The target was a DUF995 domain-containing protein from Gemmobacter tilapiae, possibly just one domain of it. Its site combined a largely aromatic patch of strands with loops bearing hydrophobic, polar and acidic side chains.

Target sequence: MVLASPVLAQETPLTIEEFDALVTGRKMDHFNWGQSDPYGAEVYLPNRTVRWAFTADECVDGTYYERDGAICFNYEGRMGEICWHYWRDGADSLTGRPTSDPADSLLYQMRPSTQKLACLGPDVGV

Starting minibinder, 65 residues: PLWEAWRQFFRENRRYQRLLRRAMKLHERGELSDEEFERRKDRLTKRFQRARRRFLEELRAYKEQ

Predicted structure:
């Protein structure tokens, strides 16, 4: 037994409380790793409600909640539940991985958006 | 059909991420040239964009009903 070796700390995913604090009131563009154009955006509203925008004028409403240490989203239209692990990526950004993805998959990237989302009206993003 | 379209779209997101990582590993090991890597990335991007377009079409049809 090697008792002198240190155990390196592993970064755990954000809790839902940490996620709330980081995203509520913001719009976050979502990127596949290595892409400069987002594949969509999400606005995070009070009380763990969201709107997912596929484009500026194509949105679906949803909510999120914690389940088994993951942050799970459910959207109107019987989209099914999608669960994620998230990590902070700097002061105002996140990376994420769906819980159903292999652990060695590239992380999705989420960054604050300055775009207006038509689904919320032209002046939501002050 | 909307539920199935969403699952297909998200499966394509996961496929893109997985296959791009595989290509990156090959490239880092010198087993793909820069040109070969960019071609793979371009093909993966095109397939993902087709899947996204299909889902948006299904979503629009759902909202119109």
């Amino acid at each position: 037994m090697v008792l002198a070796s240190p155990v390196l700390a592993q970064e755990t995913p954000l809790t839902i409380e940490e996620f709330d604090a980081l995203v509520t009131g913001r719009k976050m563009d979502h990127f596949n790793w290595g892409q400069s154009d987002p594949y969509g955006a999400e606005v995070y509203l009070p009380n763990r409600t969201v709107r997912w925008a596929f484009t500026a004028d194509e949105c679906v409403d949803g909510t999120y909640y914690e389940r088994d240490g993951a942050i799970c989203f459910n959207y109107e239209g019987r989209m099914g539940e999608i669960c994620w692990h998230y990590w902070r990526d700097g002061a105002d950004s996140l990376t994420g991985r769906p819980t159903s993805d292999p652990a060695d998959s590239l992380l999705y990237q989420m960054r604050p958006s300055t775009q207006k989302l038509a689904c919320l009206g032209p002046d939501v993003g002050v | 059909p909307l539920w199935e379209a969403w699952r297909q779209f998200f499966r394509e997101n996961r496929r893109y991420q997985r296959l791009l990582r595989r290509a990156m590993k090959l490239h880092e090991r010198g087993e793909l040239s820069d040109e070969e890597f960019e071609r793979r990335k371009d093909r993966l991007t095109k397939r993902f964009q087709r899947a996204r377009r299909r889902f948006l079409e299904e979503l629009r049809a759902y909202k119109e009903q």

The binder met the site with two helices. All structures and mutation effects here came from structure prediction, and none was measured. Each candidate was made from, and compared with, the incumbent, the best design up to that point.

The first candidate, M24V with R52M, came out far behind in the prediction. Binder Met24, on helix 1, had rested against target Trp33 and Leu106, while Arg52, on helix 2, had hydrogen-bonded to the backbone of target Tyr39 and Phe54. A methionine side chain cannot donate such bonds, a possible cause, but the candidate could not be placed reliably.

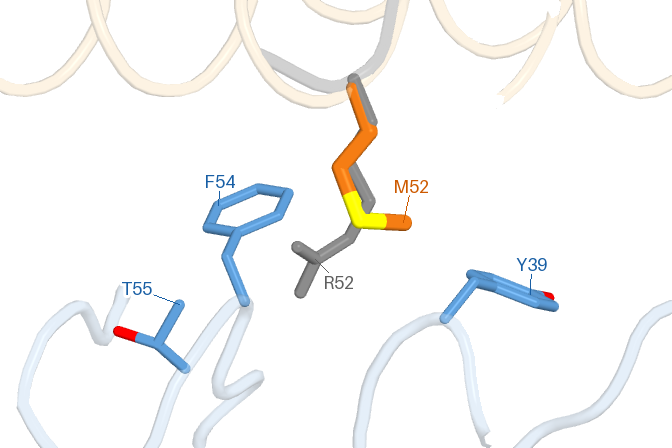
R52M laid onto the incumbent's pose near target Tyr39 and Phe54, with the old side chain gray, the new one orange and target residues blue. These views use one predicted model apiece and draw its polar contacts as dashes; some don't hold up in repeat predictions, and the text doesn't count them.

Y16W with K63L was predicted to be very harmful. Binder Tyr16 had hydrogen-bonded to target Gln35 and the Trp33 backbone, and Lys63 to the backbone of target Cys59. The mutations removed a hydroxyl and an amine suited to those partners, though what replaced the bonds was unclear because the binding pose was uncertain.

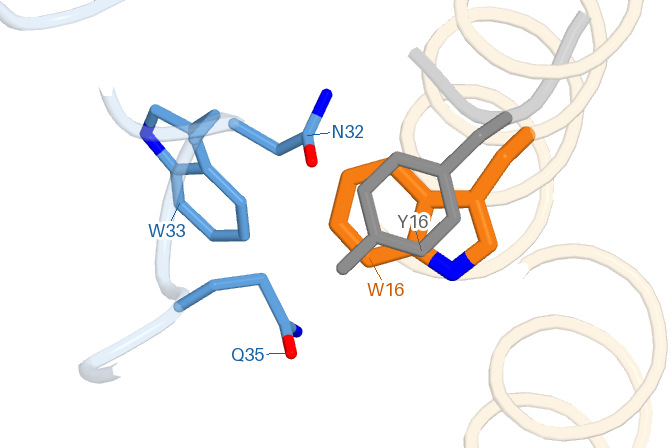
Y16W beside target Asn32, Trp33 and Gln35.

Predicted affinity fell sharply with R14N and R52L. Binder Arg14 had formed a salt bridge with target Asp101 and a hydrogen bond to Ser100. Asparagine is shorter and neutral, and leucine could not reproduce the bonds from Arg52 to the target backbone. No dependable pose emerged, and either change might have been responsible.

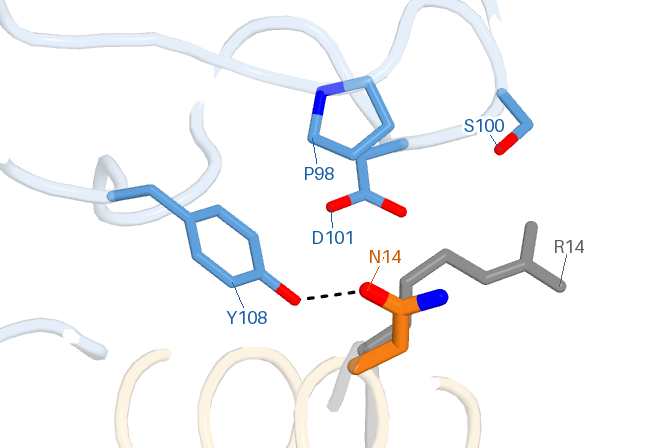
R14N near target Ser100 and Asp101.

W6F with F10L gave a predicted loss. On helix 1, Trp6 had lain against target Phe54 and Met79, and Phe10 against target Ile82, Trp84 and Pro98. Both replacements were hydrophobic but smaller, so they may have covered this nonpolar surface less fully, although their placement remained unresolved.

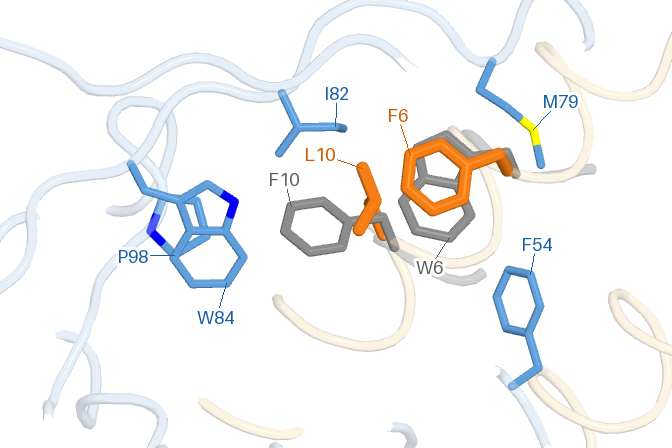
W6F and F10L laid onto the incumbent's pose, with target Phe54, Met79, Ile82 and Trp84.

The combination of W3L, R14L and R60K was computed to be probably unfavorable. Binder Leu3 still touched target Met79 but no longer Arg78. Leu14 lay against target Asp101 and Pro102 without arginine's salt bridge or hydrogen bond, and Lys60 only grazed target Glu58, the former salt-bridge partner of Arg60. Poorer pairing with the acidic loops was a plausible cost.

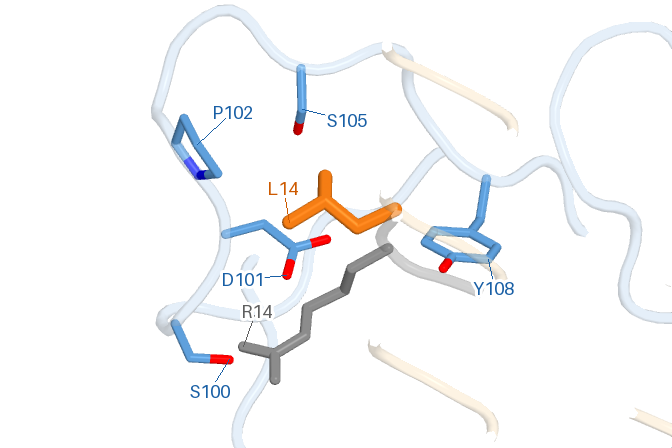
R14L beside target Ser100, Asp101 and Pro102.

L2Y with R14H came out behind in the prediction. Binder Leu2 had sat against target Gly77 and Met79, where tyrosine would need more room. Histidine, short and mostly neutral, seemed a poor substitute for arginine opposite target Asp101. Without a trustworthy pose, both explanations stayed tentative.

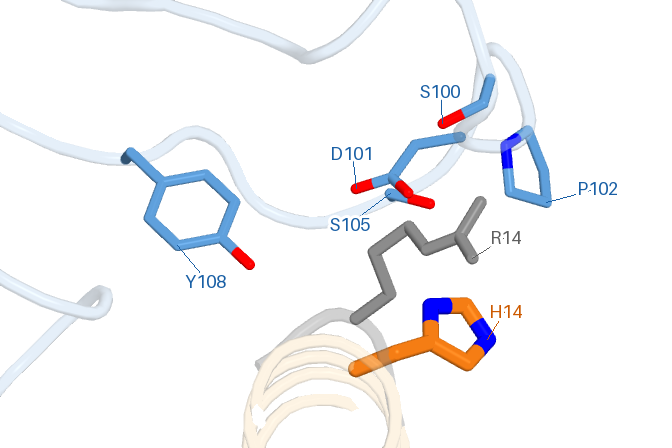
R14H near target Ser100, Asp101 and Pro102.

A large predicted loss followed Y16Q, R52E and K63W. All three original side chains had donated hydrogen bonds to the target backbone. The new arrangement was uncertain, but glutamate at binder position 52 would bring negative charge toward carbonyl oxygens, and glutamine at 16 lacked the ring that had leaned on target Asn32 and Gln35.

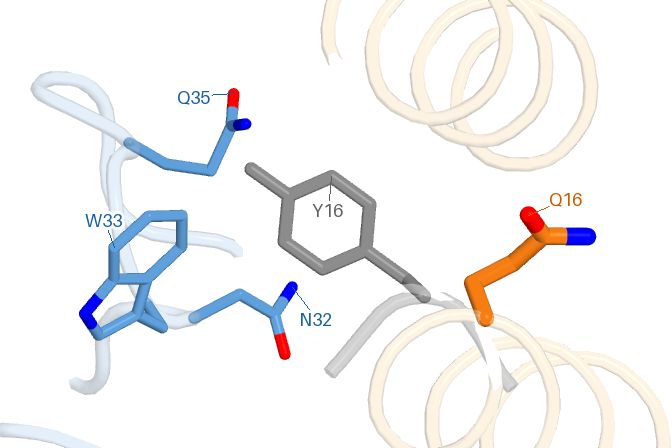
Y16Q with target Asn32, Trp33 and Gln35.

R52I with F55Y was predicted to be harmful. Binder Phe55 had nestled against target Phe54 and Met79, nonpolar neighbors with little to offer an added hydroxyl, while isoleucine lacked the hydrogen-bonding group of Arg52. The complex was too uncertain to show which mattered.

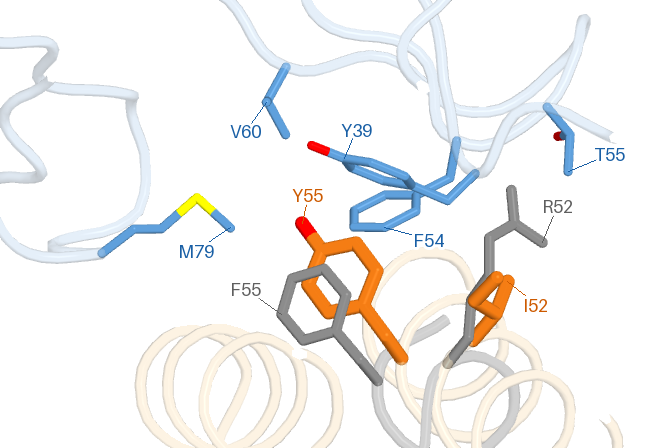
R52I and F55Y near target Tyr39, Phe54 and Met79.

With R52Y, L59R and K63L, predicted affinity dropped steeply. Binder Leu59 had touched target Phe54, and Arg52 and Lys63 had bonded to the target backbone. Putting a charge at a hydrophobic contact while replacing both basic residues may have mismatched helix 2 to the site, though no reliable pose was available to check.

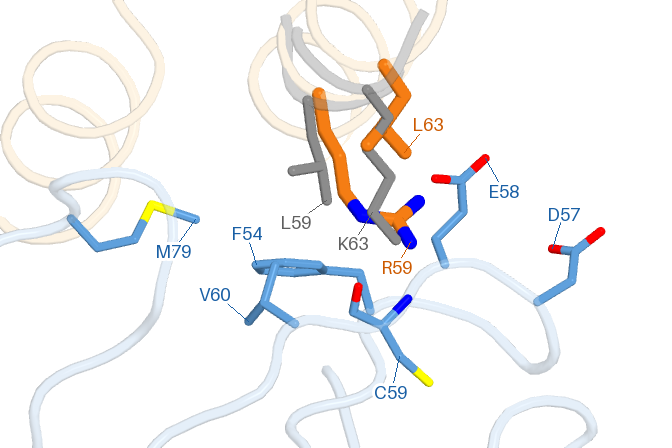
L59R and K63L laid onto the incumbent's pose, with target Phe54, Glu58 and Cys59.

The candidate carrying F10I, Q17E and L20F was computed to be strongly unfavorable. Binder Gln17 had hydrogen-bonded to target Asn32 and the backbone of Trp33 and Leu106, and glutamate lacks its donor group. Phenylalanine added bulk where Leu20 had met target Trp33 and Leu106, and isoleucine removed the ring facing target Trp84. Any of these could have unsettled the pose, which was poorly defined.

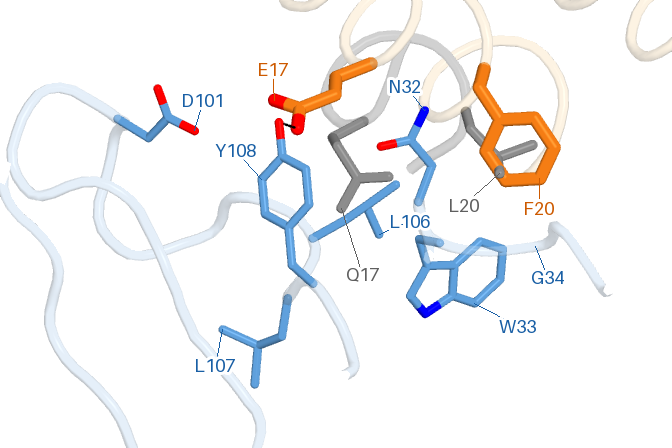
Q17E and L20F among target Asn32, Trp33, Leu106 and Tyr108.

Y16R with K25N fell far behind in the prediction. Binder Lys25 had made no lasting target contact, so the likelier cause was losing the fit of Tyr16 against the target loop from Asn32 to Gln35. The mutations were not separated, however, and the candidate had no convincing placement.

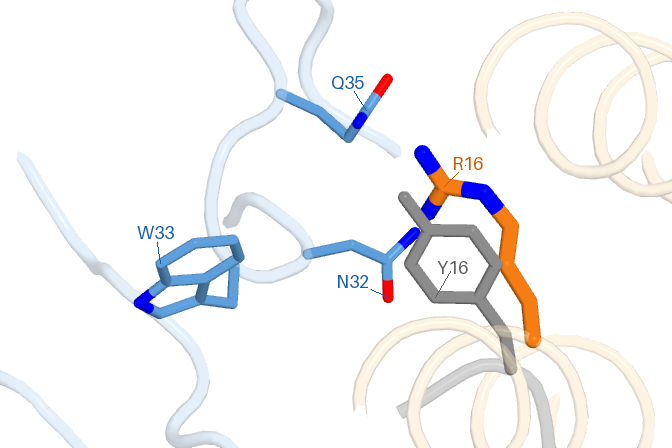
Y16R next to target Asn32, Trp33 and Gln35.

Predicted affinity fell with M24Q and F55Y. Binder Gln24 kept target Trp33 but lost Leu106, Tyr55 kept target Phe54 but lost Met79, and the unchanged Gln17 stopped resting on target Leu106. Both mutations added polarity at hydrophobic contacts, which may have loosened the packing.

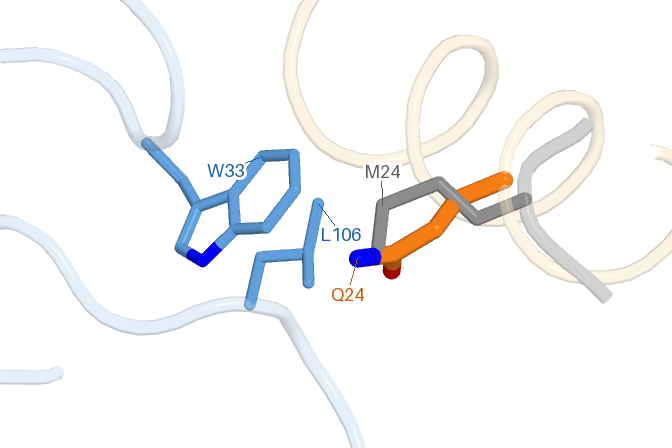
M24Q beside target Trp33 and Leu106.

W3H with F10W produced a large predicted gain, and this candidate became the incumbent. Binder Trp10 retained target Ile82 and Trp84 and exchanged Pro98 for Tyr39 and Tyr108, while His3 kept only target Met79. Binder Trp6 also reached target Tyr75 and the Gly80 backbone, although Leu20 and Met24 drew away from target Leu106. The larger ring at position 10 plausibly covered the aromatic strands better, but its effect was not isolated from that of W3H.

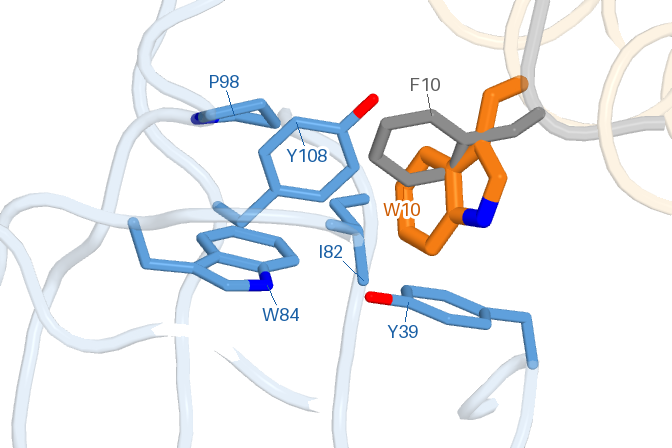
F10W among target Tyr39, Ile82, Trp84 and Tyr108.

R7L with M24V was predicted to be harmless but no improvement, so the incumbent stayed. Binder position 7 had no steady target contact before or after. Val24 touched target Trp33, which Met24 now only brushed, and gains and losses elsewhere may have balanced. Both positions appeared tolerant of these changes in this design.

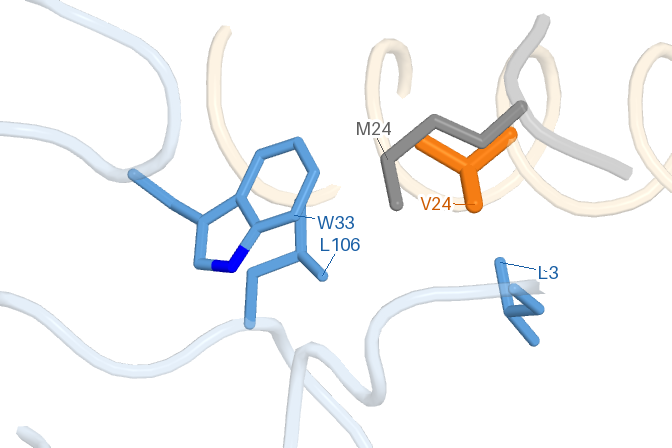
M24V near target Trp33 and Leu106.

F9A, F48Y and R52Q together came out ahead in the prediction and were carried forward. Binder Tyr48 kept target Tyr39, added contact with Asn32 and hydrogen-bonded to Gln35, a good use of a hydroxyl beside a polar loop. Ala9 and Gln52 each kept target Phe54 but gave up Tyr39, and binder Trp6 gained target Trp52 and Ile82, perhaps because smaller neighbors left it room. The backbone bonds made by Arg52 vanished, so they were dispensable in this setting despite the earlier losses involving that position.

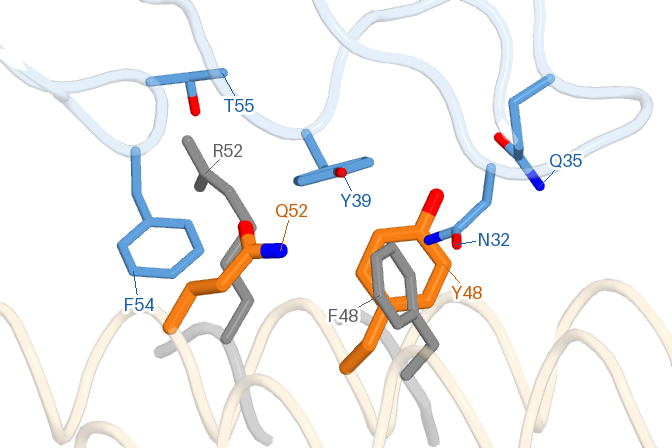
R52Q and F48Y with target Asn32, Gln35, Tyr39 and Phe54.

The set R7Y, A9V and R21I was computed to be unfavorable. Binder Arg21 had held target Asp104 through a salt bridge and a backbone hydrogen bond, whereas Ile21 retained only the contact with target Leu106. Nearby, binder Gln17 lost bonds to the target backbone. Since Val9 still met target Phe54 and Tyr7 engaged nothing steadily, the polar losses seemed the likeliest cause.

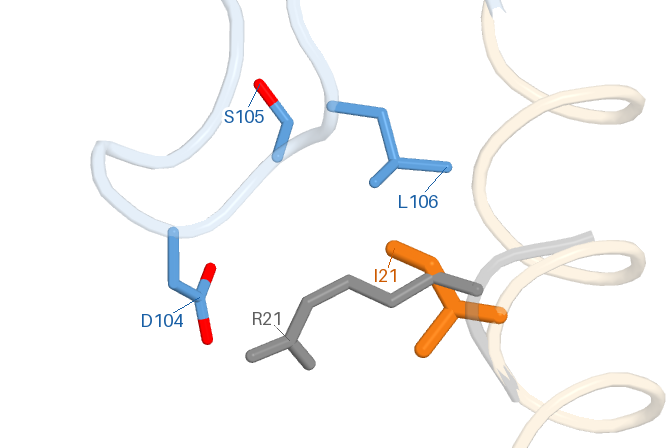
R21I beside target Asp104, Ser105 and Leu106.

W6L, W10I and R21H brought a heavy predicted loss. Binder Leu6 kept target Phe54 and Met79 but lost Trp52, Tyr75 and Ile82, while Ile10 reached only target Ile82. His21 lacked the salt bridge to target Asp104. The smaller aliphatic side chains probably could not span the aromatic patch, though the missing charge may also have contributed.

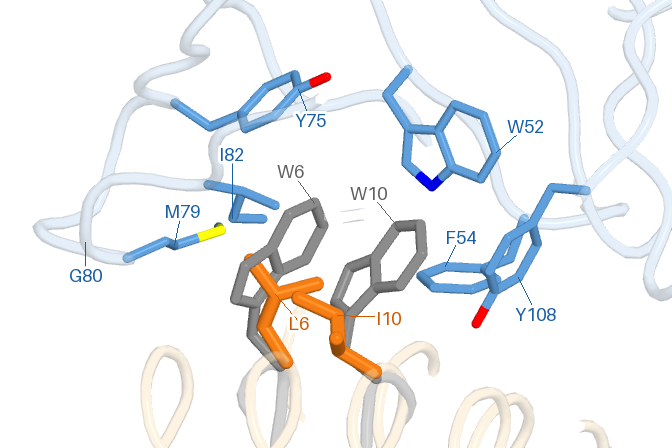
W6L and W10I among target Trp52, Phe54, Tyr75, Met79 and Ile82.

Predicted affinity rose with L20M and K63R, and both entered the incumbent. Binder Arg63 preserved lysine's salt bridge to target Glu58 and its bond to the Cys59 backbone, and added a salt bridge to Glu76, as its broad guanidinium group would allow. Met20 kept target Trp33 but not Leu106, and binder Phe37 joined it against that tryptophan. Either region could have supplied the benefit.

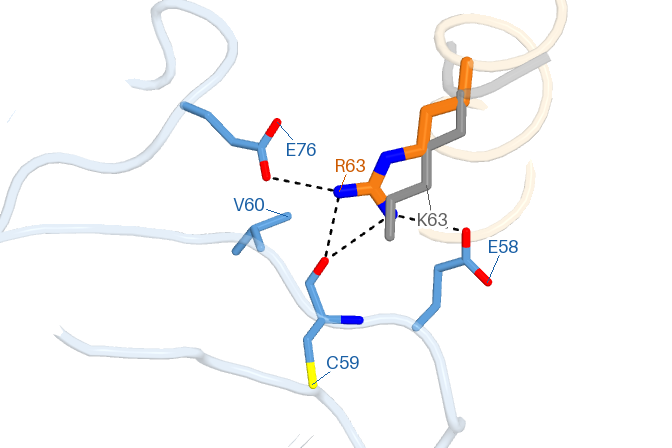
K63R with target Glu58, Cys59 and Glu76.

R7E with R63Y was predicted to be highly harmful. Binder Tyr63 merely lay against target Glu58, without arginine's salt bridges or backbone bond, and packing on target Tyr39 and Met79 thinned elsewhere. Binder Glu7 gained a salt bridge to target Arg78, apparently too little to compensate.

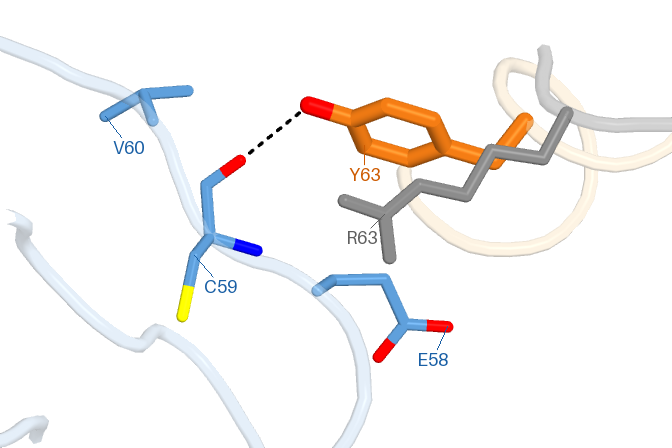
R63Y near target Glu58, Cys59 and Val60, with the old binder laid onto the new pose.

The best design overall carried W3H, F9A, F10W, L20M, F48Y, R52Q and K63R. It finished far ahead of the start in the prediction, with a confidently modelled interface.

Final sequence: PLHEAWRQAWRENRRYQRLMRRAMKLHERGELSDEEFERRKDRLTKRYQRAQRRFLEELRAYREQ

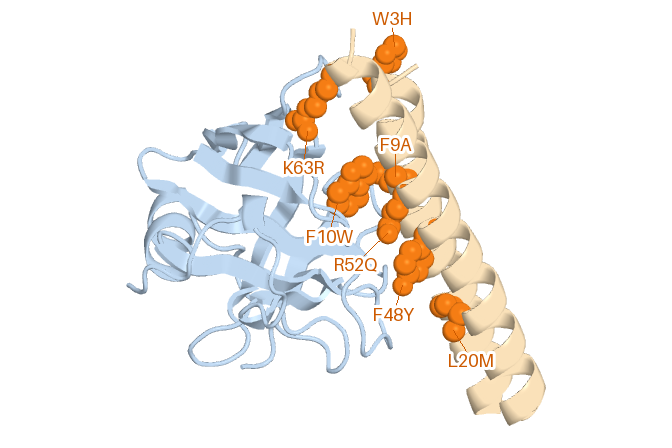
The final complex, with the target pale blue, the binder pale orange and side chains that differ from the start as orange spheres.

The predictions favored large aromatics at binder positions 6 and 10, where tryptophans together covered target Tyr39, Trp52, Phe54, Tyr75, Met79, Ile82 and Trp84, flanked by the binder's hydrophobic Phe55 and Leu59. Smaller residues were accepted at 9 and 52. Along the target loop from Asn32 to Gln35, the favored design offered hydrogen bonds from Asn13, Tyr16, Gln17, Lys41, Thr45 and Tyr48, with nonpolar side chains at 20, 24 and 37 against target Trp33.

The predictions also favored arginines facing the acidic loops, at binder position 21 for target Asp104, at 60 for Glu58 and at 63 for Glu58 and Glu76. Because mutations were always combined, individual roles remained inferences. On that evidence, the changes to avoid were shrinking the rings at 6 and 10, replacing Tyr16 or Gln17, adding polarity at 55 or 59, and removing positive charge opposite the target's acidic residues.